# Antibody Fv design against a bacterial Cro/CI family transcriptional regulator

Target sequence: MSRAKRAEAKADPADVAIGARIRLFRKARGLSQQALAEVCGVTFQQIQKYERGANRVSGSMMGRIAKAVDRKIAELHGEIAGDPDDQSSLAKLLELAKSQDVQDTLLIMGELSPRDQKVVLAVARTLRDAS

Starting Fv: VH: EVQLVQSGAEVKKPGASVKVSCKASGYTFTSYAMYWVRQAPGQGLEWIGEILPLVGYTNFNEKFKSRATLTVDTSTSTAYLELSSLRSEDTAVYYCARPIVESYWGQGTLVTVSS VL: DIQMTQSPSSLSASVGDRVTITCKASQNINDDLAWFQQKPGKAPKGLIYSATTLASGVPSRFSGSGSGTDFTLTISSLQPEDFATYYCQQLFMSPLTFGQGTKVEIK

This is the structural model for those sequences.
Amino acid sequence: MSRAKRAEAKADPADVAIGARIRLFRKARGLSQQALAEVCGVTFQQIQKYERGANRVSGSMMGRIAKAVDRKIAELHGEIAGDPDDQSSLAKLLELAKSQDVQDTLLIMGELSPRDQKVVLAVARTLRDAS
Amino acid sequence: EVQLVQSGAEVKKPGASVKVSCKASGYTFTSYAMYWVRQAPGQGLEWIGEILPLVGYTNFNEKFKSRATLTVDTSTSTAYLELSSLRSEDTAVYYCARPIVESYWGQGTLVTVSS
Amino acid sequence: DIQMTQSPSSLSASVGDRVTITCKASQNINDDLAWFQQKPGKAPKGLIYSATTLASGVPSRFSGSGSGTDFTLTISSLQPEDFATYYCQQLFMSPLTFGQGTKVEIK
Repeated sequence: MSRAKRAEAKADPADVAIGARIRLFRKARGLSQQALAEVCGVTFQQIQKYERGANRVSGSMMGRIAKAVDRKIAELHGEIAGDPDDQSSLAKLLELAKSQDVQDTLLIMGELSPRDQKVVLAVARTLRDAS
Repeated sequence: EVQLVQSGAEVKKPGASVKVSCKASGYTFTSYAMYWVRQAPGQGLEWIGEILPLVGYTNFNEKFKSRATLTVDTSTSTAYLELSSLRSEDTAVYYCARPIVESYWGQGTLVTVSS
Repeated sequence: DIQMTQSPSSLSASVGDRVTITCKASQNINDDLAWFQQKPGKAPKGLIYSATTLASGVPSRFSGSGSGTDFTLTISSLQPEDFATYYCQQLFMSPLTFGQGTKVEIK
């Protein structure tokens, strides 16, 4: 079972999720991938692989990345806390993602066609504006 | 609210140096990168370089590397751009910016280089 | 250096028109592309980051699309306050170059 599965899988879903959080937190701080690589003592290409989930992030590297993006290690694992200094759209999205209903909406949205996504978005805008 | 407030306009002669300040407020200064960008009159935007205040990492557009210095004073939450050996083509508005995700820009500092 | 080429360099349009501005990178930059609006005498204002994500407070008539080398900023229904110059910037690799700008004039 696992041998064929490992041979076919390019990236573990958990590593993909951690990589996505690294990318979001790095962007939230205005860091280029090159800047993060330099601060963490790895290559630009290695940061790209971490962010895609192509390479697993070691425990020690997780600590260095978390420090470089001024976040706790737990946040890279999915326990996201709000950043009171960050007023960006990305920071707002991260805060909203703590809501289960918001998470479910994003997951369902990802399963929809582009046309149906536009319909859902139009409905959401109507509800926001009627408030 | 995030604010980036820059020092006032400068008039310099060719060969001089200029140091532009950018005082940040409303956020944790050391947590974010700072970019420097310039815009010559009637021209587009040109990226000069970046600094990460927490560790002092700097990186420059090669065009400016030999003449530009980026520094910070974390005790005053202030970033500095120093540009030496000024030429007339260095006449521009110089901006500091906290880039992506929400970009915040200083009001700009006009540096005029003329005889 | 990564060259960022915008098209067109200028355009004139009427209020209510759909306006499309393109930005082409000389190599793959993934989604590391931002769009900025600049009005005369003012600092640039961020509109879009990560190619498609609308910055906070930016009207929904603005949208971004594309990835890789070809990117588009669209204004679905041009308003009088949208008179400005628009810039793209790649954030993939230093130097973090801007496009040359696109001036949008309202008829």

The site centers on the target's G30–S32 loop and the helices on either side. VH covers the loop and reaches D70 and D85, while VL meets R23, K27 and F44. Residues labeled VH or VL belong to the binder, and all others to the target. Numbering is sequential along each chain.

All structures and outcomes here are computed, and none has been confirmed by experiment. Each variant is built on, and compared with, the best design so far, called the baseline.

## 1. VL S56->E

Swap in VL S56->E and predicted binding stays about level with the baseline. The serine, in CDR-L2, hydrogen-bonds to S89 through its backbone, whereas the glutamate makes no lasting contact. That bond appears dispensable. The edit is not kept.

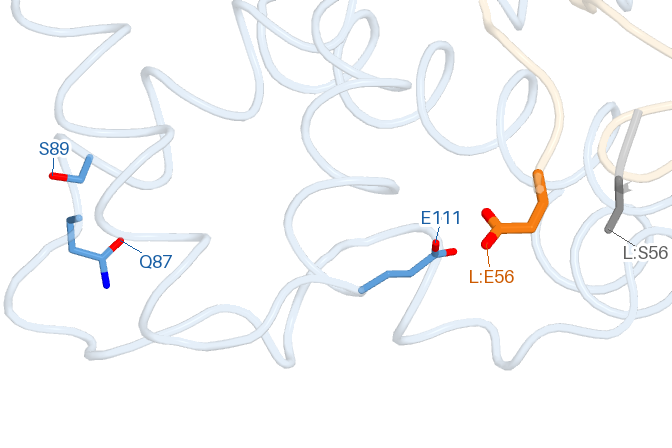
VL S56->E near Q87, S89 and E111, with the old side chain gray, the new one orange and target residues blue. These views use one predicted model apiece and draw its polar contacts as dashes; the text follows the consensus of the predictions, so the two can differ.

## 2. VH N59->Y

The VH N59->Y variant is predicted to associate far less readily than the baseline. The CDR-H2 asparagine only grazes Q34, and with tyrosine the complex has no reliable placement. A large ring may not fit here, though so faint a contact explains little. The edit is dropped.

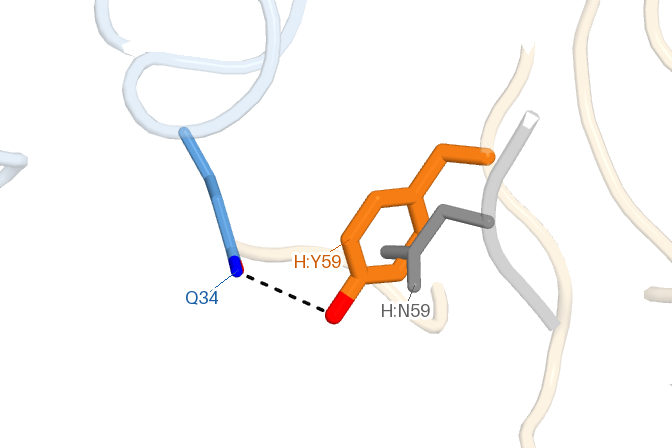
VH N59->Y beside Q34.

## 3. VH Y35->T, VL D31->E and VL S56->H

For VH Y35->T with VL D31->E and VL S56->H, the computed result is a large loss in binding. In the baseline, VH Y35 brushes G30, VL D31 forms salt bridges with R23 and K27, and the VL S56 backbone bonds to S89. The variant cannot be placed with confidence. Glutamate keeps the charge but lengthens the side chain, which might disturb the salt bridges, although no single edit can be blamed. None is kept.

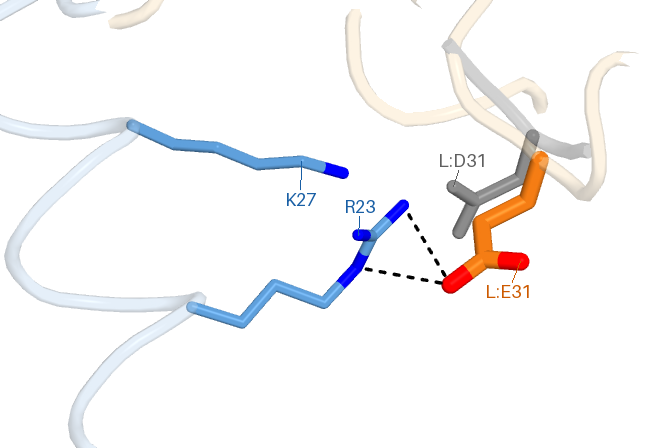
VL D31->E with R23 and K27.

## 4. VH S31->G, Y32->L and A33->Y

Swap in VH S31->G, Y32->L and A33->Y and the Fv ends up a much weaker predicted binder. These CDR-H1 residues line the center of the site. VH S31 hydrogen-bonds to D70, VH Y32 to R29, and VH A33 pairs backbone to backbone with R29 while resting on G30. The edits remove hydroxyl groups and add bulk beside the target loop, and either could explain why no dependable pose emerges. All are discarded.

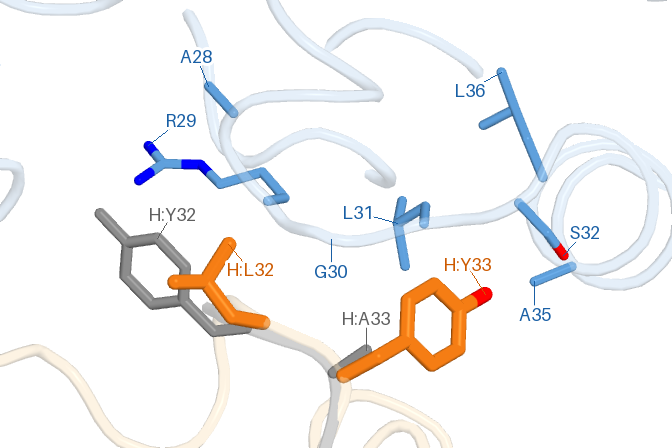
VH A33->Y and Y32->L, overlaid on the baseline pose, near A28–S32, A35 and L36.

## 5. VH A33->E

With VH A33->E alone, modelled association falls far below the baseline. Alanine's methyl group lies against G30, and the glutamate variant finds no convincing pose. A long, charged side chain probably suits this close approach to the target backbone poorly. Alanine stays.

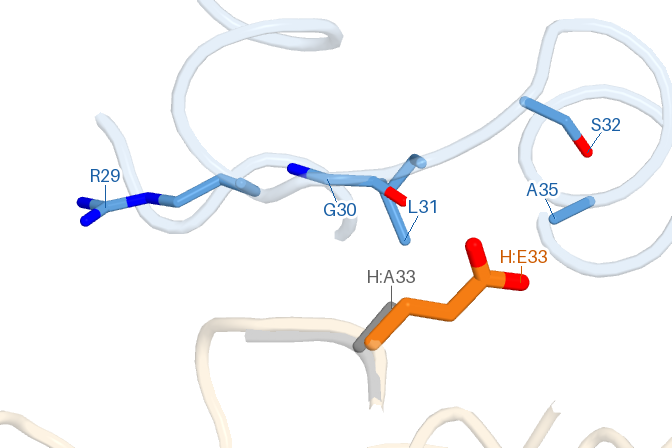
VH A33->E, overlaid on the baseline pose, near R29–S32 and A35.

## 6. VH T28->Y

Binding is next examined for VH T28->Y, and the prediction is a loss relative to the baseline. This CDR-H1 threonine hydrogen-bonds to D85. With tyrosine, whose hydroxyl sits much farther from the backbone, the binding pose is uncertain. The edit is set aside.

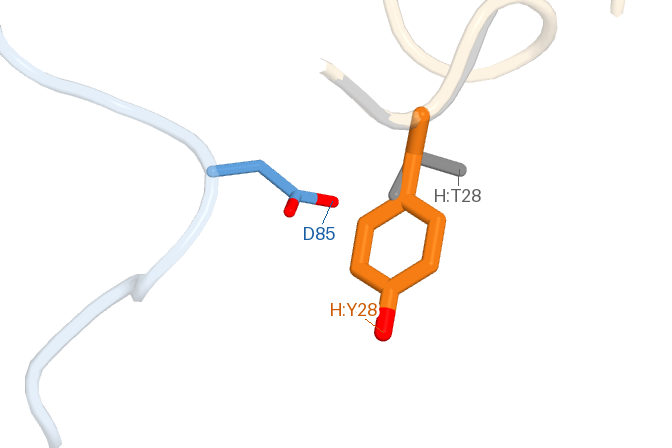
VH T28->Y, overlaid on the baseline pose, beside D85.

## 7. VH T28->H

Put in VH T28->H and the Fv is expected to bind much like the baseline. Histidine gives up the D85 hydrogen bond and finds no steady replacement. Losing that bond is therefore unlikely to explain the tyrosine result by itself, and the larger ring may be the problem. Threonine stays.

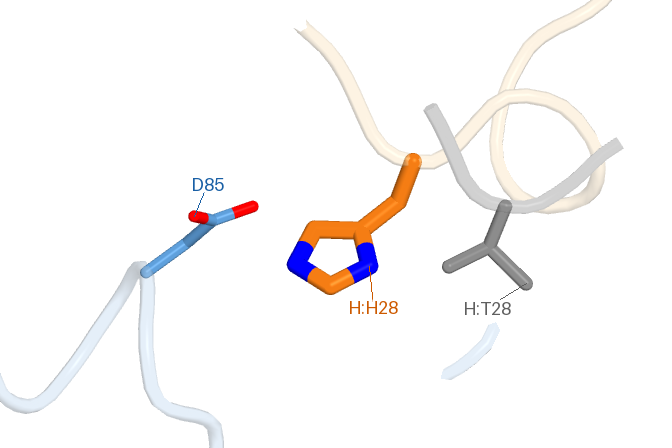
VH T28->H beside D85.

## 8. VL S94->D

The VL S94->D variant associates far less readily than the baseline in the prediction. The CDR-L3 serine lightly touches Q34, and aspartate leaves the pose unresolved. Shielding a charge from water may be costly here, but the contacts do not settle the cause. The edit is dropped.

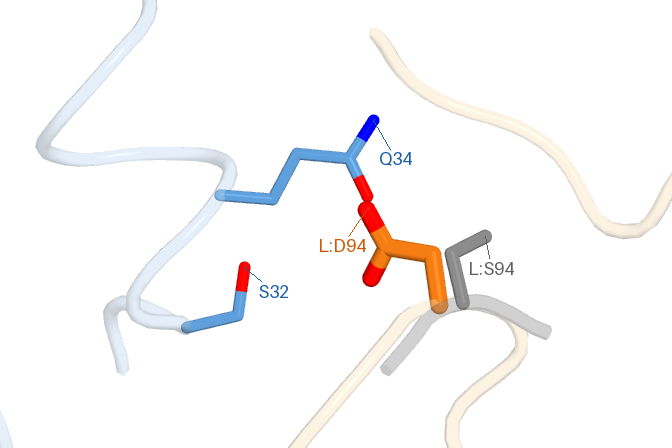
VL S94->D with S32 and Q34.

## 9. VH Y32->L, L52->M and Y57->Q

For VH Y32->L, L52->M and Y57->Q together, the outcome is a steep drop in predicted binding. VH Y32 lies against A28 and R29, while in CDR-H2, VH L52 meets L31 and VH Y57 covers A35 and E38. No trustworthy pose remains. Losing the flat aromatic surfaces may matter, but the effects cannot be separated. None is kept.

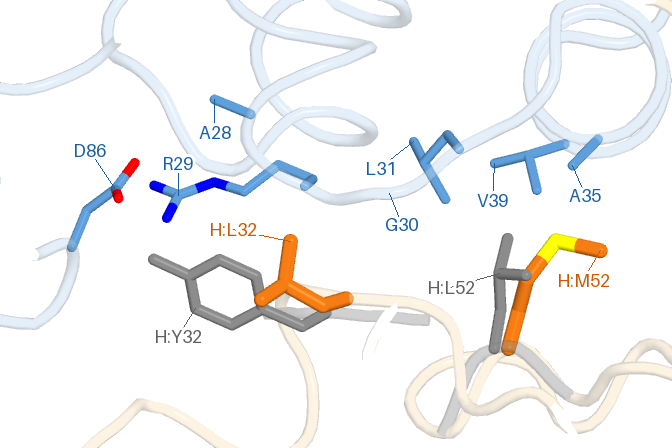
VH Y32->L and L52->M, overlaid on the baseline pose, near A28–L31, A35, V39 and D86.

## 10. VH L54->R

Swap in VH L54->R and the Fv becomes a stronger predicted binder. The CDR-H2 leucine hardly reaches K67, while arginine extends to lie against D70. Its length and positive charge plausibly suit this acidic neighbor. This variant becomes the baseline.

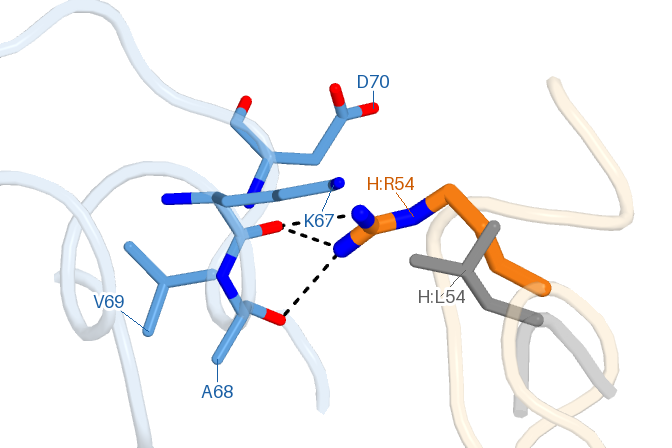
VH L54->R with K67, A68, V69 and D70.

## 11. VL L91->I

The VL L91->I variant is modelled to associate about as readily as the baseline. Both isomers only skim S32 from CDR-L3. Elsewhere, VH V55 gains contact with V39 and VL D32 loses its salt bridge to K27, with little net effect. The edit is not kept.

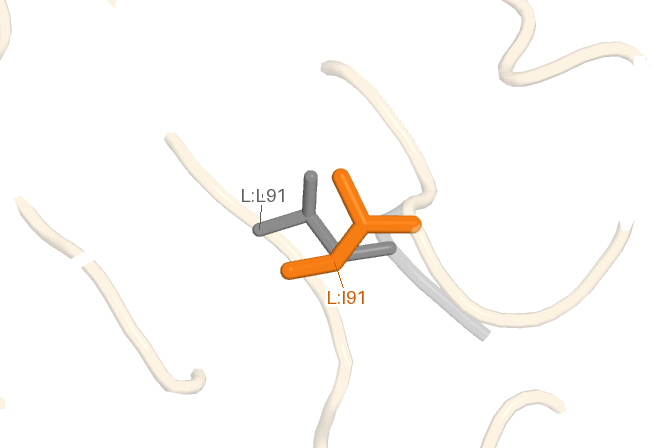
VL L91->I, with no target residue close enough to be drawn.

## 12. VH A33->V

For VH A33->V, the computed result is a large gain in binding over the baseline. Valine preserves the backbone bond to R29 and the contact with G30, and also reaches L31. The pose shifts, bringing VH V55 against V39 and K67. Contacts are lost between VH T28 and D85, VH P99 and G30, and VH V101 and K27.

A compact, nonpolar side chain seems to fill space beside L31 without the length or charge of glutamate. The edit joins VH R54 in the baseline.

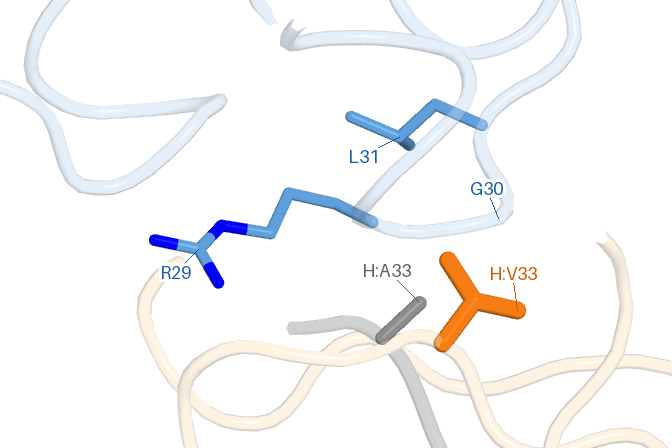
VH A33->V with R29, G30 and L31.

## 13. VL S56->E, L91->H and F92->Y

Introduce VL S56->E, L91->H and F92->Y and predicted binding strengthens. VL Y92 keeps the ring contact with F44 and adds a hydrogen bond to Q48. VL H91 skims S32 as leucine did, and VL E56 brushes S88 and K92, where serine by now had no stable contact. VH Y27 and T28 also engage D85.

The new tyrosine hydroxyl is a plausible contributor, especially as VL S56->E was neutral earlier, but no variant isolates it. All three edits enter the baseline.

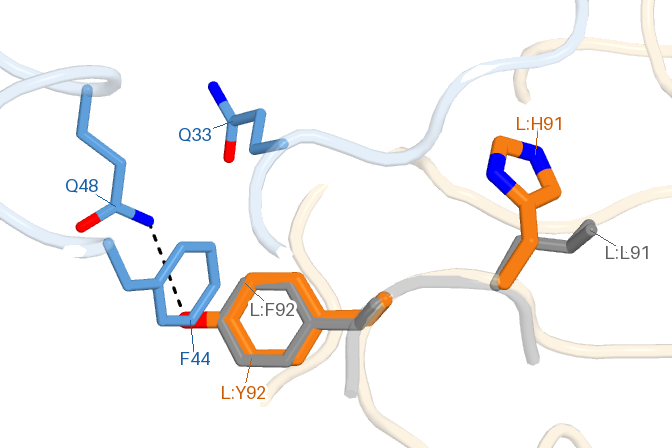
VL F92->Y and L91->H with Q33, F44 and Q48.

## 14. VH Y32->N

The VH Y32->N variant is expected to associate less readily than the baseline. Tyrosine rests against A28, R29 and D85 and hydrogen-bonds to R29, whereas asparagine only grazes A28 and R29. A short polar group apparently cannot replace the ring's reach and surface. Tyrosine stays.

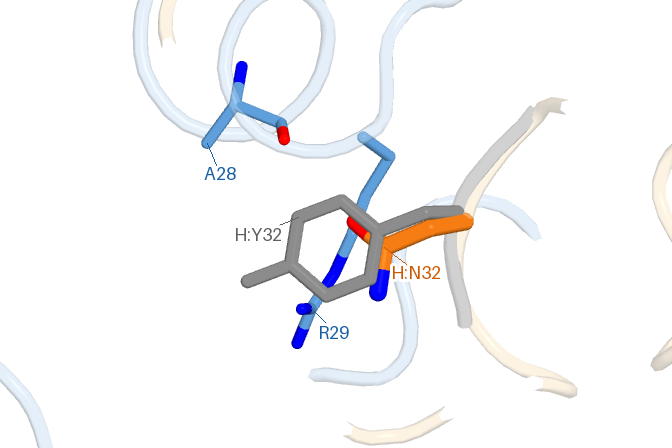
VH Y32->N near A28 and R29, with the baseline overlaid on the variant's pose.

## 15. VH S31->D, VH V33->Q and VL M93->S

For VH S31->D, VH V33->Q and VL M93->S, the prediction is a large loss in binding, with no well-defined pose. Aspartate puts a negative charge where serine bonded to D70, glutamine replaces the nonpolar contact with G30 and L31, and serine removes the methionine that lay against F44. Any of these could contribute. None is kept.

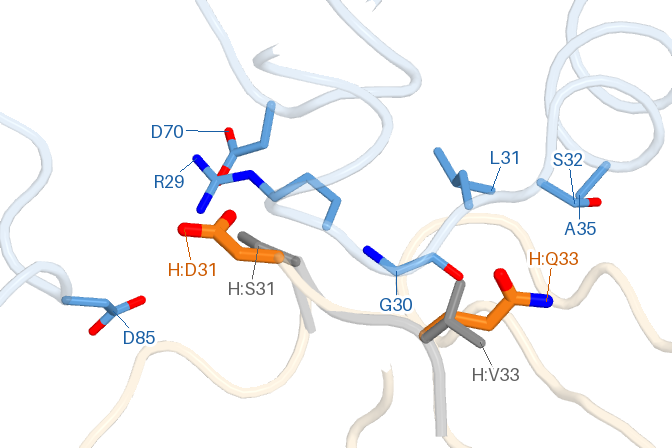
VH V33->Q and S31->D, overlaid on the baseline pose, near R29–S32, A35, D70 and D85.

## The final design

The best design overall is variant 13, carrying VH A33->V and L54->R with VL S56->E, L91->H and F92->Y. It is predicted to bind far better than the starting Fv, with a confidently modelled interface.

Final Fv: VH: EVQLVQSGAEVKKPGASVKVSCKASGYTFTSYVMYWVRQAPGQGLEWIGEILPRVGYTNFNEKFKSRATLTVDTSTSTAYLELSSLRSEDTAVYYCARPIVESYWGQGTLVTVSS VL: DIQMTQSPSSLSASVGDRVTITCKASQNINDDLAWFQQKPGKAPKGLIYSATTLAEGVPSRFSGSGSGTDFTLTISSLQPEDFATYYCQQHYMSPLTFGQGTKVEIK

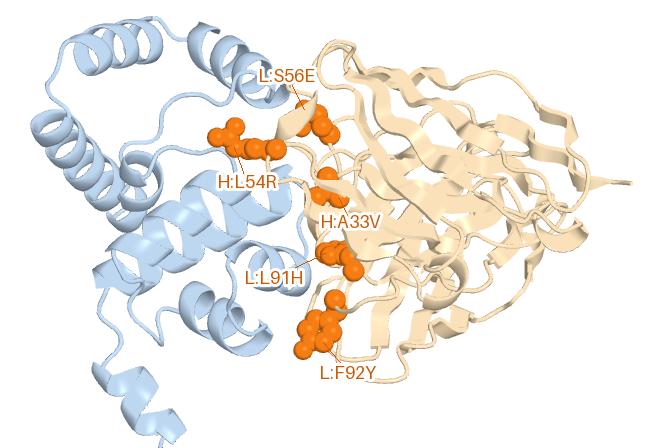
The final complex, with the target pale blue, the binder pale orange and side chains that differ from the start as orange spheres.

## What the target wants from a binder

The predictions favor a close fit around R29–L31, with a compact nonpolar residue at VH 33, best of all valine among those tried, and tyrosine at VH 32. Near D70 they favor arginine at VH 54, which in the final model forms a salt bridge there and bonds to the K67 backbone, alongside the hydroxyl of VH S31.

VH L52, V55 and Y57 supply hydrophobic and aromatic surface against L31, A35 and V39. Acidic VL D31 pairs with R23 and K27, and VL Y92 and M93 cover F44, with the tyrosine also reaching Q48. These roles rest on modelled contacts more than on isolated edits.

The predictions disfavor glutamate at VH 33, asparagine at VH 32, tyrosine at VH 28, and either tyrosine at VH 59 or aspartate at VL 94, both beside Q34. Long or bulky residues at VH 33 also look risky, although glutamine and tyrosine were tried there only with other edits.